# Nanobody mutations at the surface of a DNA polymerase III beta subunit

The target is DNA polymerase III subunit beta from an Alphaproteobacteria bacterium, possibly just one domain of it. The binder is a 124-residue nanobody. Every structure and every change in binding described here is computed, not measured.

Target sequence: MDRDQVIRILRENAEELHAMGLAKLYLFGSIARGDAKPADVDLAFEIGGNPDFSLLTQAGAMLRIEELLGKPVDLVERDYLHPRIKNRIEAEMVEVF

Starting nanobody: DVQLVESGGGLVHPGGSLRLSCAASGRTDRIRAMGWFRQAPGKDREFVAAISWLSGRTYYADSVQGRFTISRDNDKNSVYLQMNSLKPEDTAVYYCAAGYSFKYANDEEAYYYWGRGTQVTVSS

The predicted pose of the binder on its target:
Amino acid sequence: MDRDQVIRILRENAEELHAMGLAKLYLFGSIARGDAKPADVDLAFEIGGNPDFSLLTQAGAMLRIEELLGKPVDLVERDYLHPRIKNRIEAEMVEVF
Amino acid sequence: DVQLVESGGGLVHPGGSLRLSCAASGRTDRIRAMGWFRQAPGKDREFVAAISWLSGRTYYADSVQGRFTISRDNDKNSVYLQMNSLKPEDTAVYYCAAGYSFKYANDEEAYYYWGRGTQVTVSS
């Protein structure tokens, strides 16, 4: 599954993912770079200031995206990343929505 | 603010086992990963194992794969490191760490909070 396929599937389901609390979504890591090897799908998100976002909310969104893509997913909150990790992710990320 | 407290270190003979525990307290609602690092005298601190708070997925350093098992107890806000088949080269101070992402879990920079460490000594 390549970058364009991942982005297309996620955009097709954006209304549902927004409803789960993902205000912004970005693809990063090996799929965003176009690496040839099989890899987990790496996604970063923003919650848009929603104070009710929780561990359960994030886990639910991750599981739903895994179902949509048929692949393991790493789902990380952009604003809580350590600055050095955040800089690495932001250097390669591609906006999904 | 998050506080991490390790326990379970000690002296053990080669081939023996120990179980380390780490309890997290404070503002833990955004913690998404916990892990173990170790530092032997005169060496850099190195990754041992990590577990995702979201999925329970685990990741291990090659040197401990198959001998060590990381696990978590959500009710107690705790992680454990079961260390089997211990070798003298496992001798180190073991540190518990916690962060907001499982991505790059083998990198110290992924972790915001650190315990004081617990000594593990493997010797005859």
């Amino acid at each position: 599954m390549d970058r364009d396929q991942v982005i297309r599937i996620l955009r097709e389901n954006a209304e549902e993912l927004h409803a789960m609390g993902l205000a912004k979504l970005y693809l990063f890591g090996s799929i965003a770079r176009g690496d040839a090897k099989p890899a987990d799908v790496d996604l970063a998100f923003e919650i848009g200031g929603n104070p009710d976002f929780s561990l359960l909310t994030q886990a639910g969104a991750m599981l739903r995206i895994e179902e949509l893509l048929g692949k393991p997913v790493d789902l990380v909150e952009r604003d809580y990343l350590h600055p050095r990790i955040k800089n690495r992710i932001e250097a390669e990320m591609v906006e999904v929505f | 603010d998050v506080q991490l407290v390790e326990s379970g270190g000690g002296l053990v003979h080669p081939g023996g086992s120990l179980r380390l525990s780490c309890a997290a307290s404070g503002r833990t609602d955004r913690i998404r990963a916990m892990g173990w690092f170790r530092q032997a005298p005169g060496k850099d601190r190195e990754f041992v194992a990590a577990i995702s708070w979201l999925s329970g997925r685990t990741y291990y350093a090659d040197s401990v794969q198959g001998r060590f098992t990381i696990s978590r107890d959500n009710d107690k806000n705790s992680v454990y490191l079961q260390m089997n088949s211990l070798k003298p080269e496992d001798t180190a101070v073991y540190y518990c760490a916690a962060g907001y992402s499982f991505k790059y879990a083998n990198d110290e920079e992924a972790y915001y909070y650190w315990g004081r460490g617990t000594q593990v000594t493997v010797s005859s």

Residues are numbered sequentially along each chain, without an antibody numbering scheme.

The starting design uses all three binding loops. From CDR1, R30 forms a salt bridge with target E77 and lies against Y80, while R32 meets target L55 and Q58. From CDR2, W53 touches target L55, L54 sits against the helix bearing target L55, Q58, A59 and M62, and R57 pairs with target D40 and D74. CDR3 reaches across target F28, D42 and V76 and along the stretch from Y80 to I89.

Each trial mutates the incumbent, the best design so far, and is judged against it.

## 1. Y100F

What happens when Y100, in the nanobody's CDR3, loses its hydroxyl?

Prediction: Y100F is neutral. Phenylalanine rests against target Y80 just as tyrosine does, which suggests that the hydroxyl adds little to this contact. The starting design remains the incumbent.

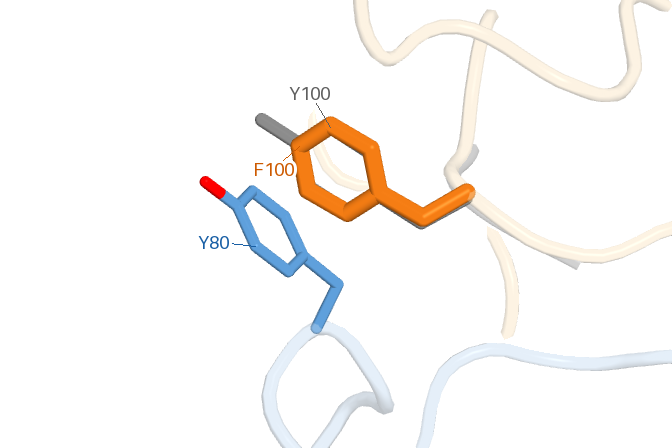
Y100F beside target Y80, with the old side chain in gray, the new one in orange and target residues in blue. Here and below, any dashes link polar atoms that lie close in one sampled model; a bond that most other predictions lack is treated as absent in the text.

## 2. E109F

How does the design respond to an aromatic ring in place of a CDR3 glutamate?

Prediction: E109F leaves predicted affinity about the same and is not kept. The glutamate forms salt bridges with target R84 and R88, touches I85 and makes a backbone hydrogen bond to H82. Phenylalanine gives these up and simply lies against H82 and R84. Either its packing compensates, or the charge pairs are worth less than they appear.

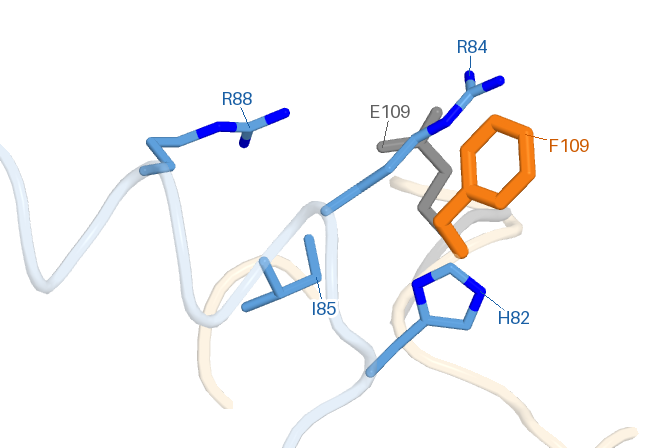
E109F with target H82, R84, I85 and R88.

## 3. S55H

What follows when the small CDR2 residue S55 becomes histidine?

Prediction: The modelled interface is about as good with S55H as without it. Serine only grazes target M62, whereas histidine makes real contact. Meanwhile, nanobody R57 trades its salt bridge with target D74 for one with E66 and a hydrogen bond to the V73 backbone, and nanobody E109 leaves target I85. The gains and losses may cancel, and the incumbent stands.

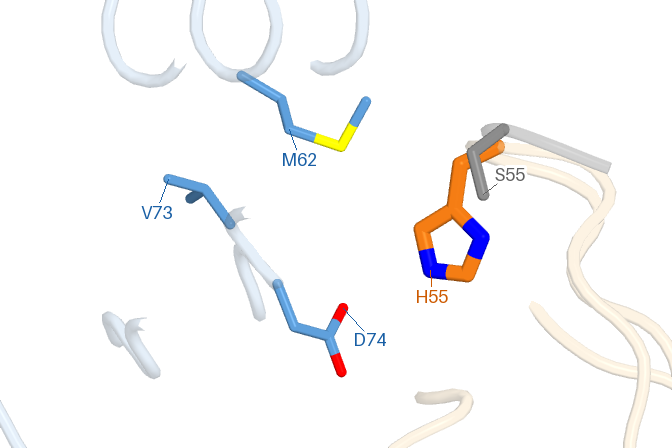
S55H with target M62, V73 and D74.

## 4. R32K+Y112R

What is the effect of lysine at CDR1 position 32 together with arginine at CDR3 position 112?

Prediction: R32K+Y112R is strongly deleterious. In the incumbent, R32 lies along target L55 and Q58 and hydrogen-bonds to Q58, while Y112 covers target L81 and H82. The mutant cannot be placed reliably on the target, so its contacts are unknown. Lysine lacks arginine's flat hydrogen-bonding group, and R112 might bring unwelcome charge near the target's basic helix, but neither mutation can be singled out. Both are discarded.

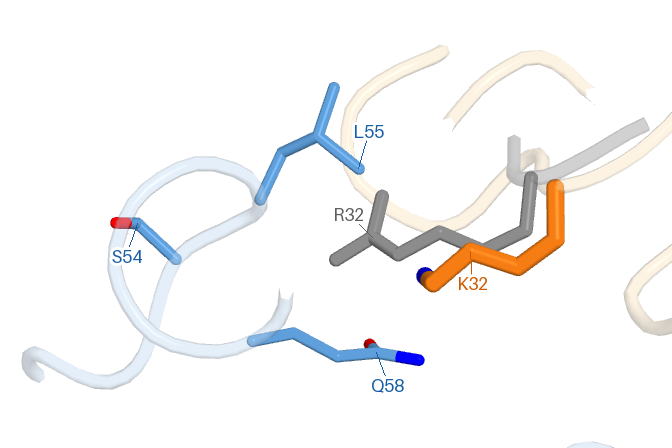
R32K with target S54, L55 and Q58.

## 5. S55N

How does asparagine fare at CDR2 position 55?

Prediction: With S55N, predicted affinity rises, and this design becomes the incumbent. Asparagine settles against target M62, which serine hardly reaches. Histidine also reaches M62 without a net benefit, so that contact cannot be the whole explanation. The smaller amide may fit while sparing the neighbouring interactions, including the salt bridge from nanobody R57 to target D74.

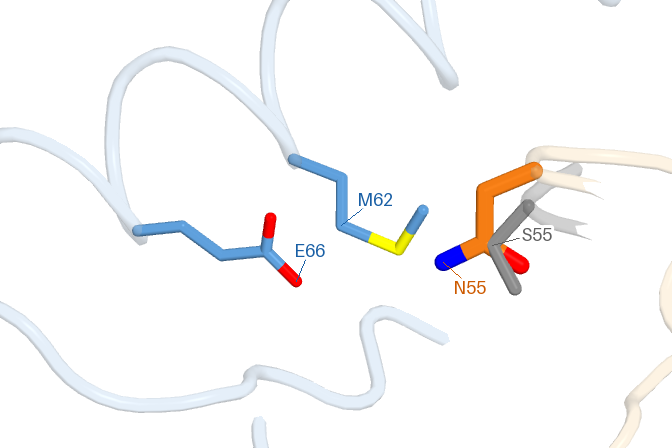
S55N with target M62 and E66.

## 6. N55S+K103R

What if position 55 returns to serine while K103 in CDR3 becomes arginine?

Prediction: N55S+K103R is predicted to weaken binding. Serine again falls short of full contact with target M62. Arginine does what lysine does, lying against target F28 and D42 and forming a salt bridge with D42. Undoing the previous gain could account for the decline, so this says little against arginine itself. The incumbent keeps N55 and K103.

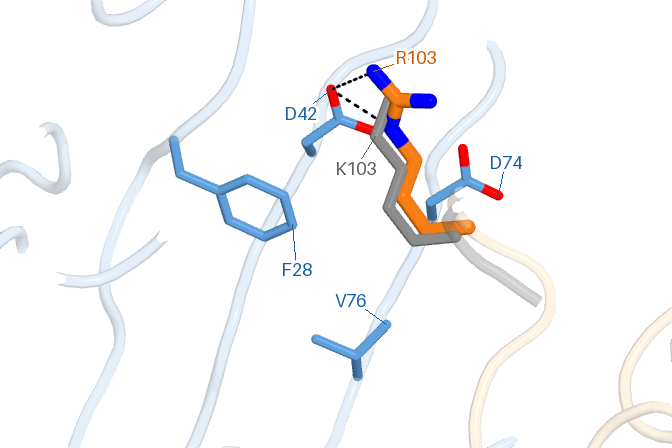
K103R with target F28, D42, D74 and V76.

## 7. L54Y

What does tyrosine do in place of the CDR2 leucine?

Prediction: The modelled interface deteriorates sharply with L54Y, and leucine stays. Nanobody L54 fits against target L55, Q58, A59 and M62. Tyrosine keeps target L55 and M62 but loses the residues between them. A long, flat ring probably suits this helical face less well than a compact, branched side chain.

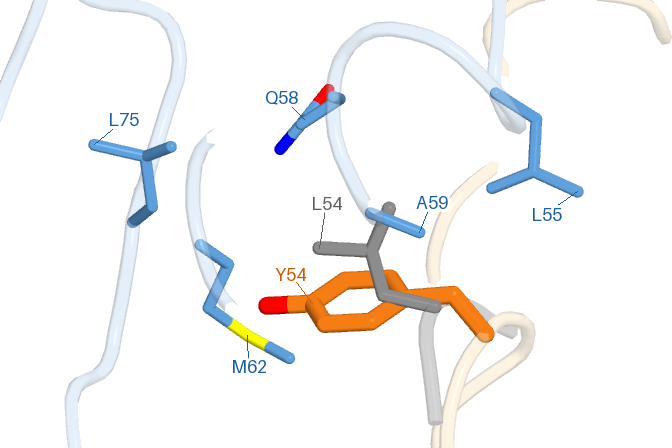
L54Y with target L55, Q58, A59, M62 and L75.

## 8. Y100H+S101A

What comes of changing adjacent CDR3 residues to histidine and alanine?

Prediction: Y100H+S101A is beneficial, and both mutations join the incumbent. H100 still meets target Y80, and A101 still meets target V76. Elsewhere, nanobody R30 sits more closely against target E77, and nanobody Y112 gains contact with target P83. Alanine may suit the nonpolar valine better than serine does, and the smaller ring may let its neighbours settle, but their contributions cannot be separated.

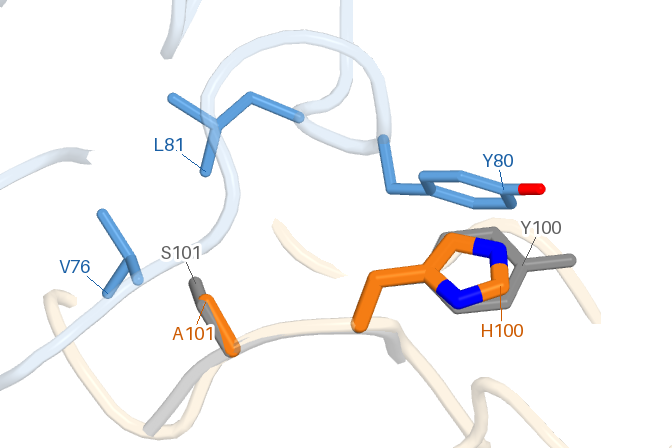
Y100H+S101A with target V76, Y80 and L81.

## 9. D107E+Y112A

In CDR3, what results from lengthening the acid at 107 and trimming the tyrosine at 112 to alanine?

Prediction: D107E+Y112A is predicted to strengthen binding, and the pair is carried forward. E107 retains the salt bridge with target R88. Y112 lies against target L81, H82 and P83 and hydrogen-bonds to the L81 backbone, whereas A112 makes no lasting contact. Nanobody E109 also loses its backbone hydrogen bond to target H82.

These contacts do not explain the gain. Glutamate may reach R88 more comfortably, or removing the ring may relax the loop, but neither mutation is tested alone.

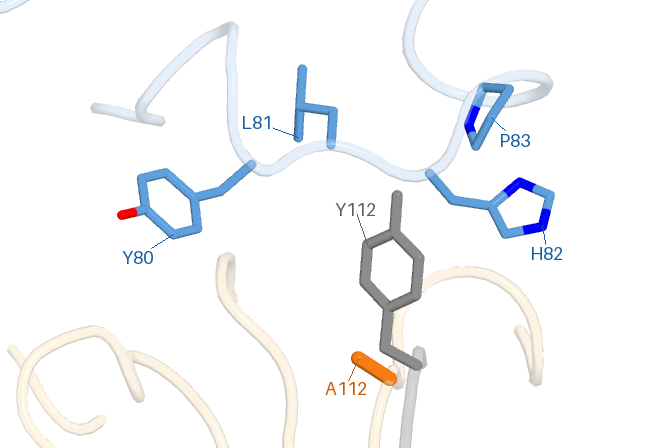
Y112A with target Y80, L81, H82 and P83.

## 10. E109K

What happens when the charge at CDR3 position 109 is reversed?

Prediction: E109K makes no appreciable difference to predicted affinity and is not adopted. Lysine keeps the contacts with target H82, R84 and I85, but replaces the R84 salt bridge with a positive charge close to R84 and R88. Like the phenylalanine result, this suggests that charge matters little here, perhaps because water screens it.

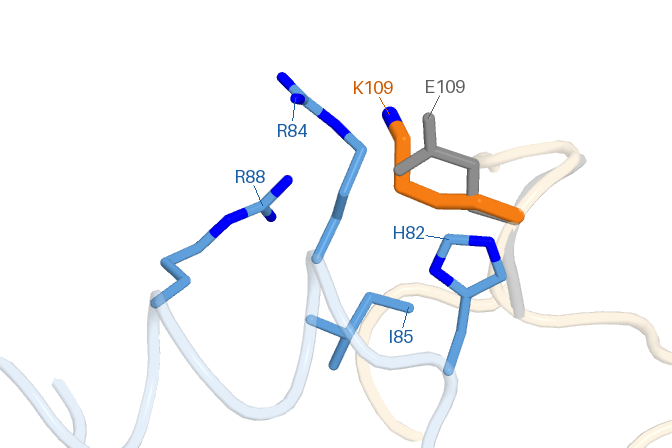
E109K with target H82, R84, I85 and R88.

## 11. E109D+A110G

How does the design take a shorter acid at 109 and glycine next to it in CDR3?

Prediction: E109D+A110G is neutral. Aspartate preserves the salt bridge with target R84 and still touches H82 and I85. Glycine, like alanine, only brushes target I85, and nanobody K103 gains a contact with target D74. This part of the loop appears tolerant, and the incumbent is unchanged.

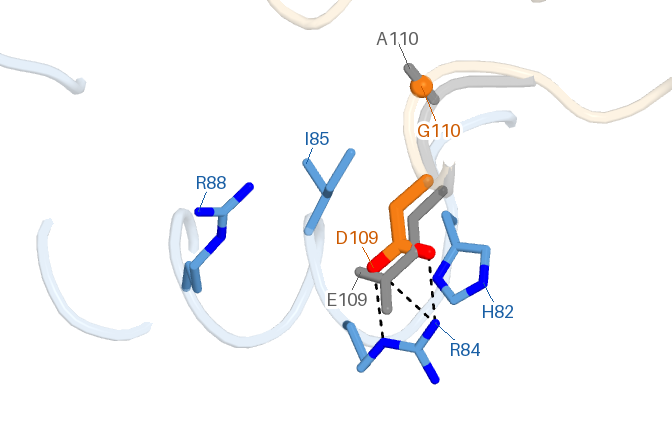
E109D+A110G with target H82, R84, I85 and R88.

## 12. Y104L

What is the effect of exchanging the CDR3 tyrosine at 104 for leucine?

Prediction: Predicted affinity falls steeply with Y104L, which is dropped. Tyrosine spans target I85 and I89, while leucine misses I89 and meets H82 and I85 instead. Nanobody K103 loses its packing against target F28 and D42, and nanobody R57 loses its salt bridge with target D74. A new bridge from nanobody E107 to target R84 does not compensate. The ring probably both covers the isoleucines and holds the surrounding loop in position.

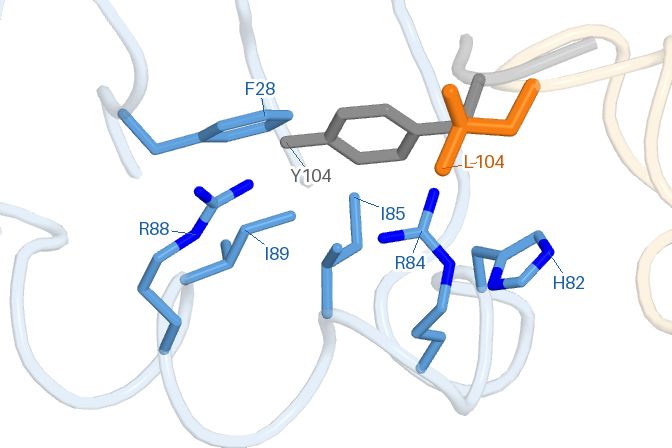
Y104L with target F28, H82, R84, I85, R88 and I89.

## 13. K103H

How does histidine compare with lysine at CDR3 position 103?

Prediction: K103H is deleterious, so lysine is retained. Histidine still touches target F28 and D42 and adds a hydrogen bond to D74. However, the salt bridge with D42 disappears, as does the one between nanobody R57 and target D74. A mostly uncharged ring is likely a poorer partner for this acidic patch than a positive side chain.

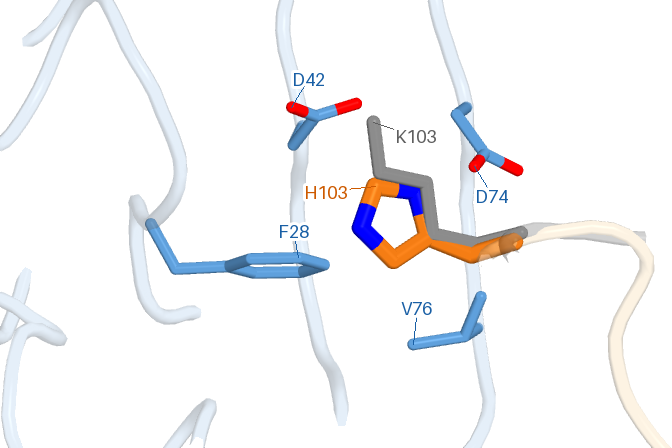
K103H with target F28, D42, D74 and V76.

## 14. K103R+Y104L

What happens when arginine at 103 accompanies leucine at 104 in CDR3?

Prediction: With K103R+Y104L, the modelled interface deteriorates greatly, and neither mutation is kept. R103 touches target F28 and bridges to both D42 and D74, but L104 again trades target I89 for H82. Nanobody R57 loses target D74, A101 leaves target V76, and E107 switches from target R88 to R84. Y104L alone causes a large decline, so it is the likely cause here, and arginine does not rescue it.

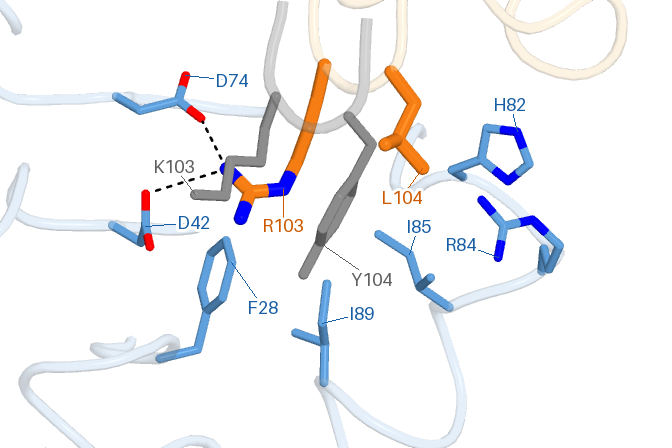
K103R+Y104L with target F28, D42, D74, H82, R84, I85 and I89.

## 15. R30Q+Y104R

What follows from removing a positive charge in CDR1 and adding one in CDR3?

Prediction: R30Q+Y104R is predicted to weaken binding severely. In the incumbent, R30 pairs with target E77 and touches Y80, while Y104 covers target I85 and I89. The mutant has no dependable modelled position on the target. Glutamine cannot form the salt bridge, and arginine would put charge on a hydrophobic patch near target R88. Either could contribute, and both are rejected.

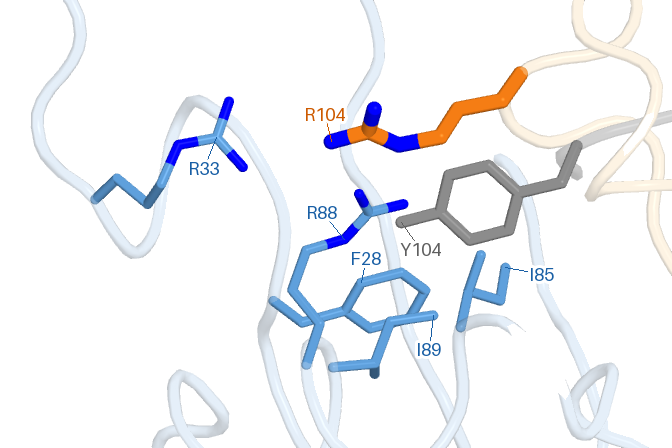
Y104R with target F28, R33, I85, R88 and I89.

## 16. L54F

How does a ring without a hydroxyl fare at CDR2 position 54?

Prediction: L54F brings a large fall in predicted affinity, and the incumbent stands. Phenylalanine touches target L55, Q58, A59 and M62 just as leucine does, though nanobody N55 loses contact with M62. These changes hardly explain so large an effect. Since tyrosine also fares badly, ring shape or bulk is a likelier problem than the hydroxyl.

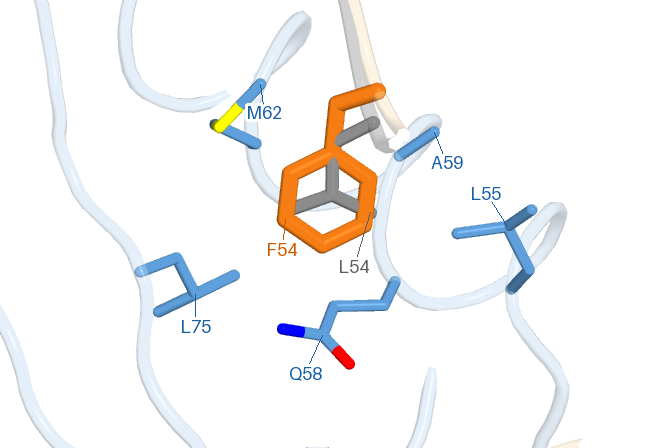
L54F with target L55, Q58, A59, M62 and L75.

## The final design

The best design comes from trial 9 and carries S55N+Y100H+S101A+D107E+Y112A. Its interface is modelled with confidence, and its predicted binding is far stronger than that of the starting design.

Final nanobody: DVQLVESGGGLVHPGGSLRLSCAASGRTDRIRAMGWFRQAPGKDREFVAAISWLNGRTYYADSVQGRFTISRDNDKNSVYLQMNSLKPEDTAVYYCAAGHAFKYANEEEAYAYWGRGTQVTVSS

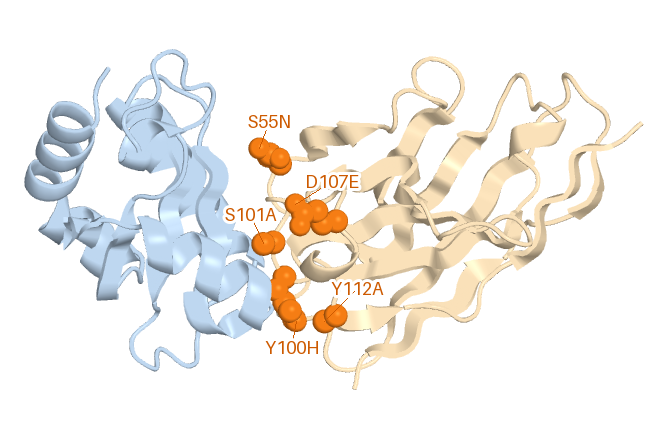
The final complex, with the target in pale blue, the nanobody in pale orange and side chains that differ from the start as orange spheres.

## What this target wants from a binder

The predictions most clearly favor well-fitted hydrophobic side chains against the target's helices. Nanobody position 54 suits leucine, against target L55, Q58, A59 and M62, with asparagine at 55 beside it. Position 104 suits tyrosine, spanning target I85 and I89.

They also favor positive charge facing the target's acids: K103 at target D42 and, though untested individually, R57 at target D40 and D74 and R30 at target E77. R32, against target Q58, is also prudent to keep. H100 with A101 is favored as a pair, as is E107 with A112. Position 109 tolerates acidic, basic and aromatic side chains, and position 112 need not touch the target.

The changes to avoid, on these predictions, are aromatic rings at 54, leucine at 104, histidine at 103, and the combinations R32K+Y112R and R30Q+Y104R.